# Designing a minibinder against a Clostridium botulinum acetyltransferase

Target, acetyltransferase from Clostridium botulinum: MIQNGKEINVCTTRKTGLSDRKGVEIKEGDEIKYTPDIYNILDNAETYIYKVHYGIGTFDSGNYQYVGFYLEDEDGNTDGNSSILFETDLIEIIKRS

Starting binder: SFVDRQVERLREFSERHAEDITEQLFVLALGRAVAAVAAVAEPEGDEGKRREKYRVIADHLRNMLERAPLDPDQKELLREVIAIVEAQ

The two are predicted to dock like this:
């Protein structure tokens, strides 16, 4: 990946450039916990666990494909999950690879 | 209604930027916040609680504005949505 002409060190773990709600940078291989109602405005305590990957992501049942970070849920589904990366105040890293 | 207007704004934005995958992912994320506004807009008998929930949603949107990888058009749209929510 070309990064604006800056020197690129060889790295085995790609960084997203985004930080979780505690300010920790999210990286390829991390497991993250997404809590959509973390502020408890809808009385919904559900949480979701994802593993962060880099590669070919998809959404809309595979109709859109992109190269970048994508999220695998606990059932192995990788489609349509990466939009939560726009909501990083709802994300906490729970396992660093 | 307020919700109907916001849904239409999201659809129009997505159509203008259909070729930008990052933009479409942003629209999905913003759509969840608009859905939260819709869910708390229903009458619940305590206007103070409703106003506090709107403030929480606006704060979440301000976090997205500050931290998410947004281009200038996405930031402009998000600022407009925040202003509408805060005016409630």
């Amino acid at each position: 990946m070309i990064q604006n002409g800056k020197e690129i060190n060889v790295c085995t773990t790609r960084k997203t450039g985004l930080s979780d709600r505690k300010g920790v940078e999210i990286k390829e291989g991390d497991e993250i916990k997404y809590t959509p109602d973390i502020y408890n405005i809808l009385d919904n305590a559900e949480t979701y666990i994802y593993k962060v990957h880099y590669g070919i992501g998809t959404f809309d049942s595979g109709n859109y494909q992109y190269v970048g970070f994508y999220l695998e849920d606990e059932d192995g589904n990788t489609d349509g999950n990466s939009s939560i990366l726009f909501e990083t105040d709802l994300i906490e890293i729970i396992k660093r690879s | 209604s307020f919700v109907d207007r916001q849904v239409e704004r999201l659809r129009e934005f997505s159509e203008r930027h259909a070729e930008d995958i990052t933009e479409q992912l942003f629209v999905l994320a913003l759509g969840r916040a608009v859905a939260a506004v819709a869910a708390v807009a229903e009458p619940e008998g305590d206007e103070g609680k409703r106003r506090e929930k709107y403030r929480v949603i606006a704060d979440h949107l301000r976090n997205m504005l500050e931290r998410a990888p947004l281009d200038p058009d996405q930031k402009e749209l998000l600022r407009e949505v925040i202003a509408i929510v805060e005016a409630q």

Every structure and every verdict on binding here is a computed prediction, not a laboratory measurement.

## Helix 2 and the end of helix 3

What does A29I do in the binder's helix 2?

Result: The design ranks far worse than the start, which is retained. The binder's A29 sits against the target's F86 and E87, while the isoleucine version has no reliable predicted placement on the target. Alanine offers only a methyl group, and this spot probably lacks room for a larger, branched side chain.

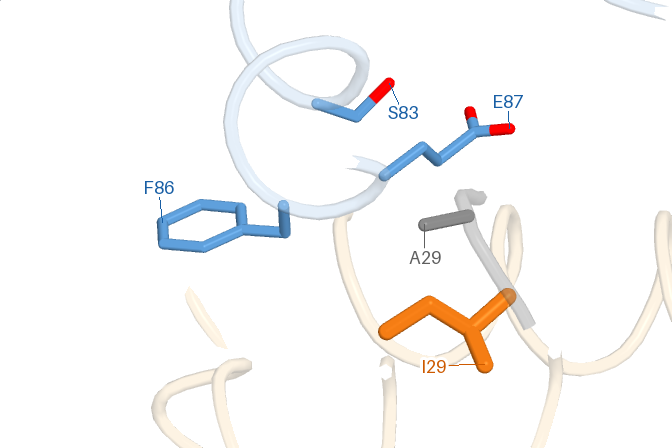
A29I near the target's S83, F86 and E87, with the old side chain in gray, the new one in orange and target residues in blue. Throughout, dashed lines are the polar contacts of just the one model drawn; only those that persist from model to model count as bonds in the text.

How does the binder respond to F26T, a turn earlier in the same helix?

Result: It ranks far worse, and the swap is dropped. The binder's F26 rests against the target's F86, pairing two aromatic rings. With small, polar threonine there, no dependable complex emerges, which suggests that the phenylalanine helps seat the binder.

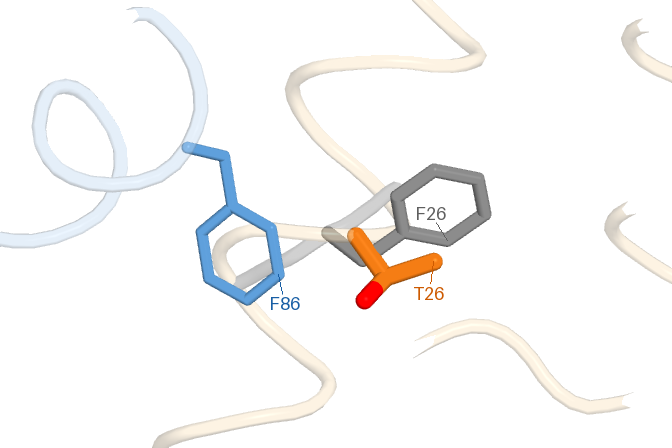
F26T beside the target's F86, with the variant overlaid on the earlier design's pose.

What happens with Q24W, also in helix 2?

Result: This design ranks far worse than the start. The binder's Q24 lies against the target's F59, but with tryptophan the binder's position becomes uncertain. An aromatic neighbour does not guarantee a home for another ring, and the broad, rigid indole may simply be too large.

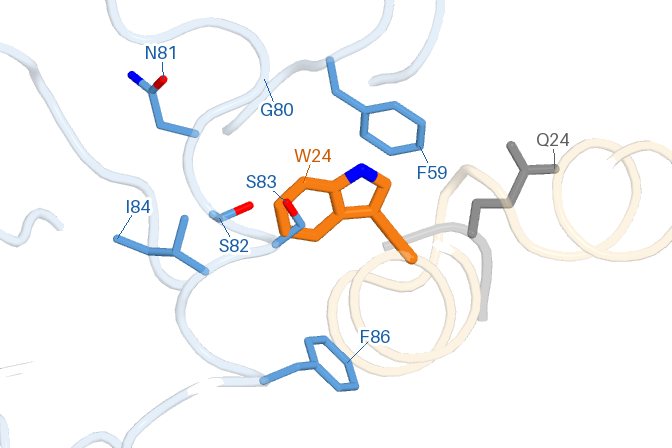
Q24W overlaid on the earlier design's pose, with target residues including F59, S82, S83 and F86.

What is the effect of R67V, at the end of the binder's helix 3?

Result: The ranking is far worse, so the start remains the best design so far. The binder's R67 only grazes the target's L18, S19, D20 and T88, yet the valine version cannot be placed with confidence. Such light contacts do not explain the loss. Arginine's positive charge may suit the nearby target D20, or valine may fit the helix poorly.

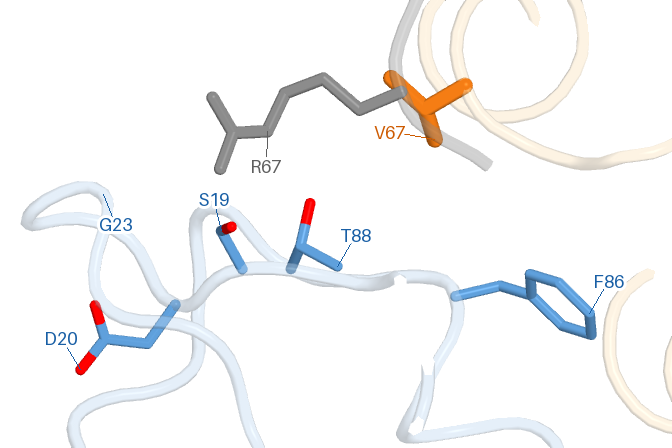
R67V near the target's S19, D20, F86 and T88.

How does L28Q fare in helix 2?

Result: It ranks far better, and Q28 is carried forward. The binder's L28 meets the target's S83 through packing alone. Glutamine keeps that contact and adds a hydrogen bond to the same serine. The likely lesson is that a polar target residue is better served by an amide that can bond with it than by a hydrocarbon that only covers it.

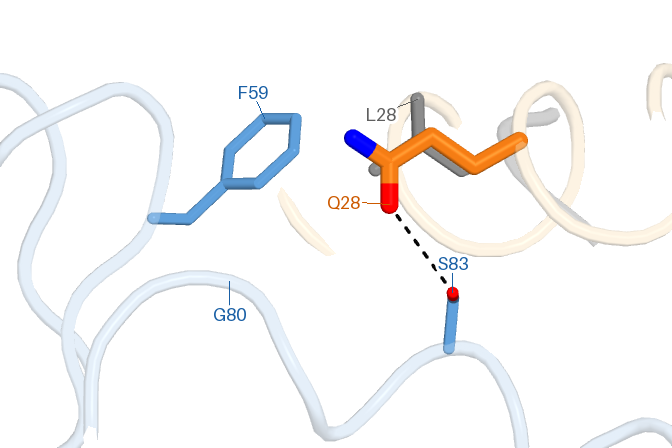
L28Q with the target's F59, G80 and S83.

What follows from T22R, near the start of helix 2?

Result: The design ranks worse than the best design so far, and T22 stays. Threonine and arginine both merely brush the target's F86. Elsewhere, the binder's L10 reaches the target's I56, and the binder's S14 meets the target's Y66 and hydrogen-bonds to the backbone of its V67. Meanwhile the binder's I21 loses the target's Y64. That loss may matter, though the cause is unclear; added contacts alone do not ensure a better design.

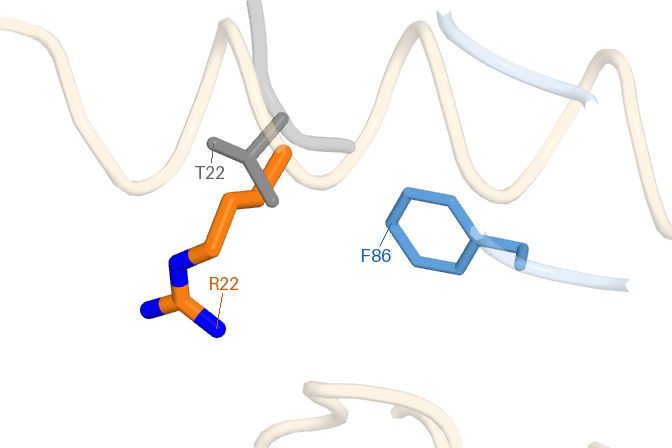
T22R beside the target's F86.

## Around the loop after helix 3, and the middle of helix 2

What does A68I do in the binder's loop after helix 3?

Result: It ranks far worse and is set aside. Isoleucine still touches the target's F86, as alanine does, but the whole binder shifts. Its A29 loses the target's E87, its R32 loses a hydrogen bond to the target's Y34, and its K53 loses one to the backbone of the target's I41. The extra bulk appears to lever the binder away from partners well beyond the swap.

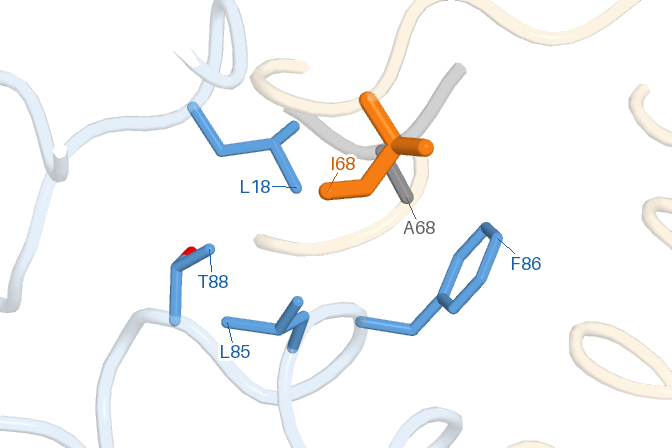
A68I among the target's L18, L85, F86 and T88.

How does R62S, in helix 3, compare?

Result: The ranking is essentially unchanged, and the swap is not kept. Neither arginine nor serine at this binder position has a lasting contact with the target, which probably explains the indifference. A hydrogen bond appears between the binder's R67 and the target's T88, without evident benefit.

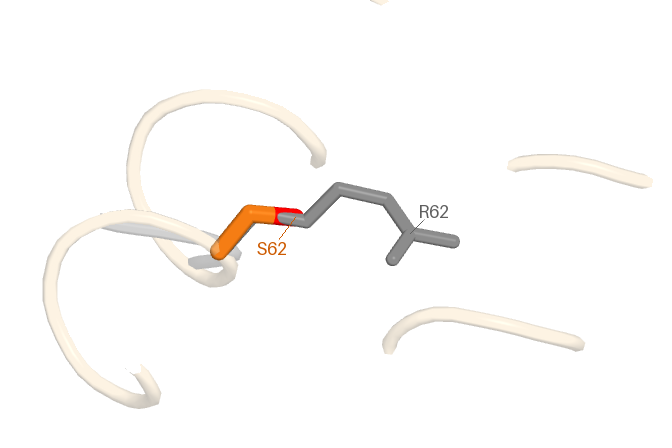
R62S, with no target residue close enough to be drawn.

What comes of L25I, in the middle of helix 2?

Result: This design ranks about the same, so L25 remains. In the best design so far, the binder's leucine contacts the target's F59 and S83. Isoleucine keeps both and also reaches the target's Y66 and F86, while the binder's A29 trades the target's E87 for S83. The two side chains are similar in size and equally nonpolar, and either seems to suit this largely aromatic patch.

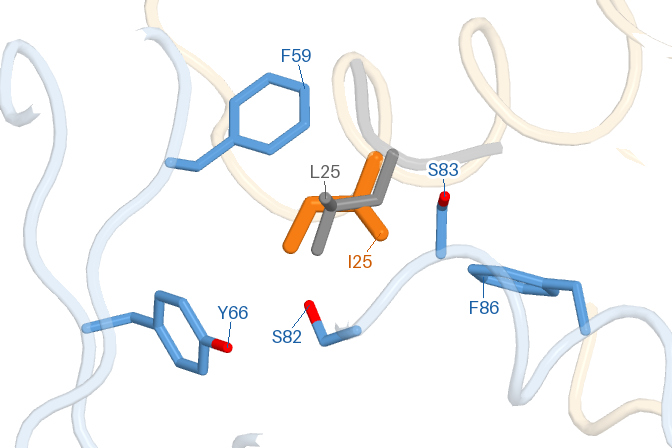
L25I with the target's F59, Y66, S82, S83 and F86.

What does R67V do in a binder that carries Q28?

Result: Again it ranks far worse and is discarded. The binder's arginine makes only glancing contact with the target's L18, S19, D20 and T88, and the valine version yields no trustworthy placement. The improvement at position 28 does not offset this swap, whose cost the contacts still leave unexplained.

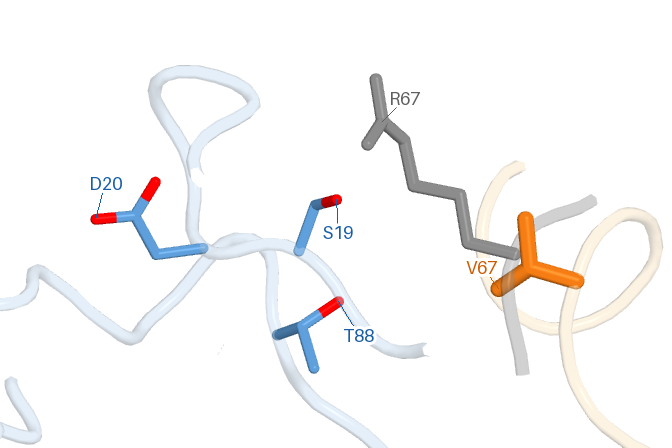
R67V overlaid on the earlier design's pose, near the target's S19, D20 and T88.

## Helix 2 and the target's aromatic rings

What happens with I21P, at the start of the binder's helix 2?

Result: The design ranks better, and P21 joins Q28 in the best design so far. Isoleucine contacts the target's Y64 and Y66; proline keeps both and adds its F59. The binder's A18 also gains a backbone hydrogen bond to the target's Y64, while the binder's Q24 reaches that same tyrosine and its L25 reaches the target's Y66.

Proline disrupts the middle of a helix but is often comfortable in the first turn. Its compact ring also lies well against aromatic faces, which may let this end of the helix settle closer.

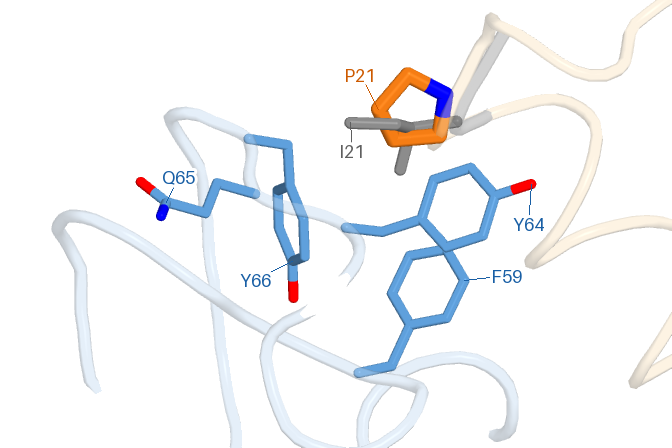
I21P with the target's F59, Y64, Q65 and Y66.

How does the binder take F26K?

Result: The ranking is far worse, and F26 stays. Lysine still lies against the target's F86. The binder's L25 gains the target's S82 and F86, and the binder's R67 hydrogen-bonds to the backbone of the target's S19. However, the links from the binder's A29, R32 and K53 to the target's E87, Y34 and I41 backbone, respectively, are lost. A flexible, charged chain apparently cannot hold the arrangement that phenylalanine supports.

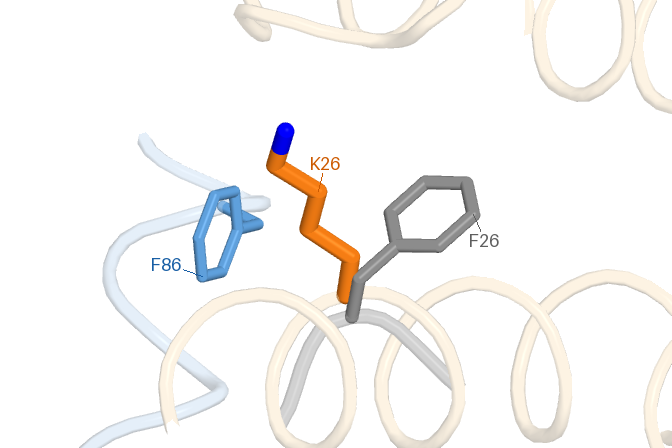
F26K beside the target's F86.

What is the effect of A29W?

Result: It ranks far worse than the best design so far. Where the binder's alanine fits against the target's F86 and E87, tryptophan leaves no convincing complex. Both an aliphatic and an aromatic enlargement have now had this effect, pointing to a lack of space.

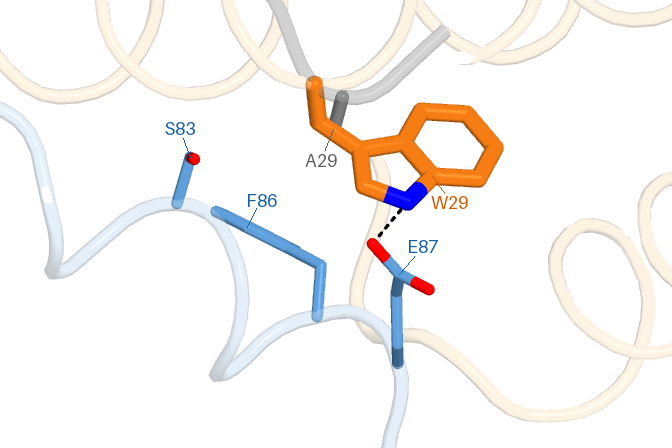
A29W near the target's S83, F86 and E87.

How does F26Y fare?

Result: This design ranks far worse, so the swap is left out. Tyrosine keeps the contact with the target's F86, and the binder's L25 and P69 gain contacts with that ring too. Nothing in these contacts accounts for the drop. The only chemical difference is a hydroxyl group, which may be awkward to fit or to shield from water here.

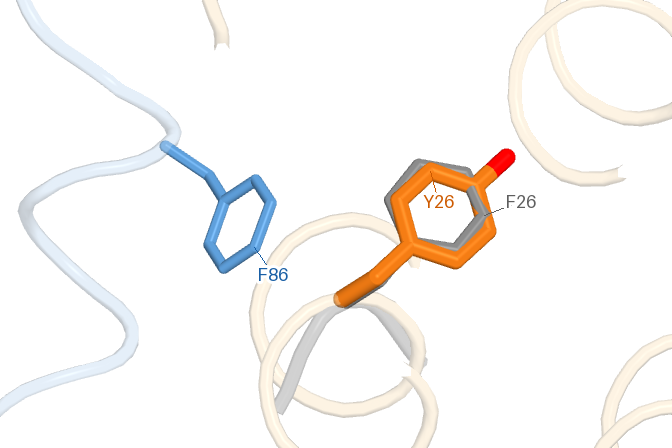
F26Y beside the target's F86.

What does F26L do?

Result: It ranks far worse, and phenylalanine is retained. With leucine replacing the binder's ring against the target's F86, the prediction settles on no reliable arrangement. Being nonpolar is evidently not enough. Taken with threonine, lysine and tyrosine, this suggests that the position needs phenylalanine's particular combination of size, flatness and nonpolar surface.

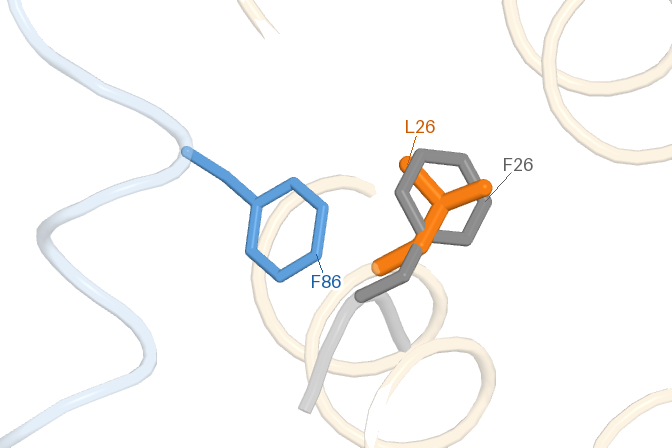
F26L beside the target's F86, with the variant overlaid on the earlier design's pose.

What follows from Q24L?

Result: The design holds about the same rank, and Q24 remains. Glutamine and leucine both contact the target's F59 and Y64, although the backbone hydrogen bond from the binder's A18 to that tyrosine disappears. Set beside the tryptophan result, this suggests that moderate size matters more than polarity at binder position 24.

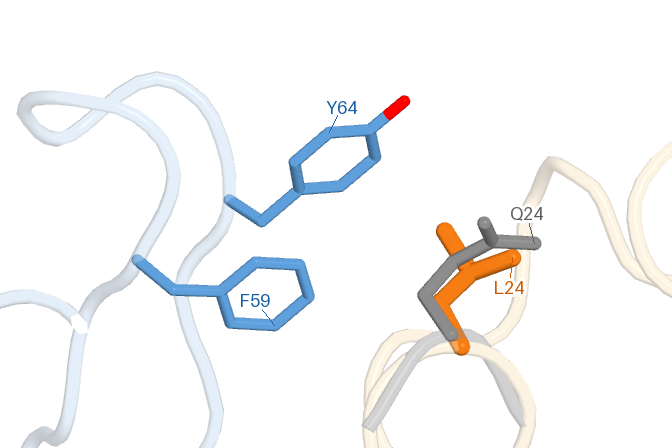
Q24L with the target's F59 and Y64.

## The edges of the interface

What happens with L70N, in the loop after helix 3?

Result: The ranking barely moves, and the swap is not adopted. The binder's L70 touches the target's F86, whereas asparagine finds no steady partner, and the binder's A68 loses that ring too. The binder's R67 gains hydrogen bonds to the target's T88 and the backbone of its S19. These may compensate, or the leucine contact may contribute little.

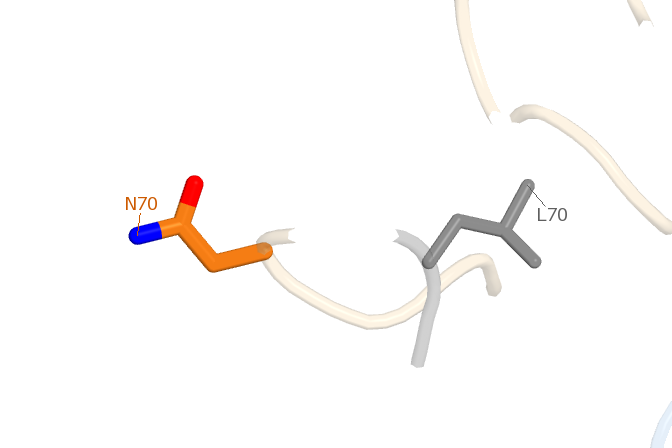
L70N, with the old binder overlaid on the new pose and no target residue close enough to be drawn.

How does A36T, further along helix 2, compare?

Result: It ranks about level with the best design so far, which keeps A36. The binder's alanine only skims the target's L42, while threonine sits against both I41 and L42 of the target. There seems to be room for a slightly larger side chain, but filling it brings no clear predicted gain.

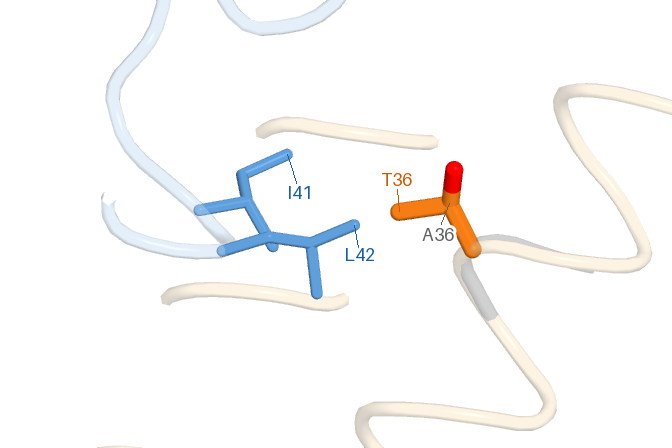
A36T with the target's I41 and L42.

What is the effect of T22I?

Result: The design ranks much the same, and T22 is kept. The binder's threonine just grazes the target's F86, while isoleucine leans on the target's Y66. The binder's P21 also reaches the target's Q65, and its L25 the target's S82. Isoleucine branches near the backbone as threonine does, which may be why it is tolerated where long, charged arginine ranks worse.

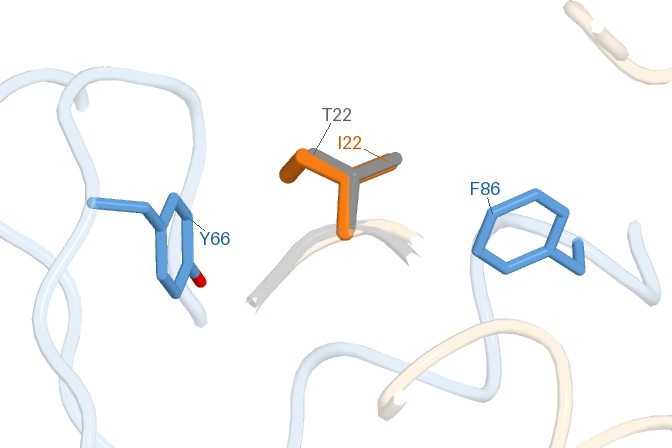
T22I with the target's Y66 and F86.

## The finished complex

The best design overall carries I21P+L28Q. It ranks far better than the start, and its interface is predicted with confidence.

Final binder: SFVDRQVERLREFSERHAEDPTEQLFVQALGRAVAAVAAVAEPEGDEGKRREKYRVIADHLRNMLERAPLDPDQKELLREVIAIVEAQ

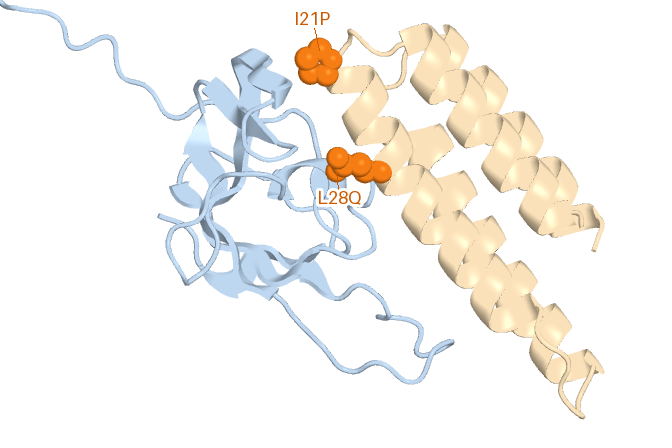
The whole final complex, with the target in pale blue, the binder in pale orange and the side chains that differ from the start as orange spheres.

## What this target wants from a binder

The predictions favor a close fit around the target's F86, with phenylalanine at binder position 26 and small alanines at 29 and 68. Against the target's F59, Y64 and Y66, they favor proline at binder position 21, a medium-sized glutamine or leucine at 24, and leucine or isoleucine at 25. The target's S83 is best matched by a hydrogen-bonding glutamine at binder position 28.

Other binder residues carry the rest of the modelled interface, though no swap tests them. R32 forms a salt bridge with the target's E87 and hydrogen bonds with its Y34 and S83. H60 hydrogen-bonds to the target's E87 and D89, with N63 also against D89. K53, V56 and I57 gather around the target's I41, with K53 bonding to its backbone.

Binder positions 36, 62 and 70 tolerate the swaps tried without improving. The predictions argue against added bulk at 29 or 68, tryptophan at 24, arginine at 22, valine in place of the lightly contacting R67, and replacing F26, even with tyrosine or leucine.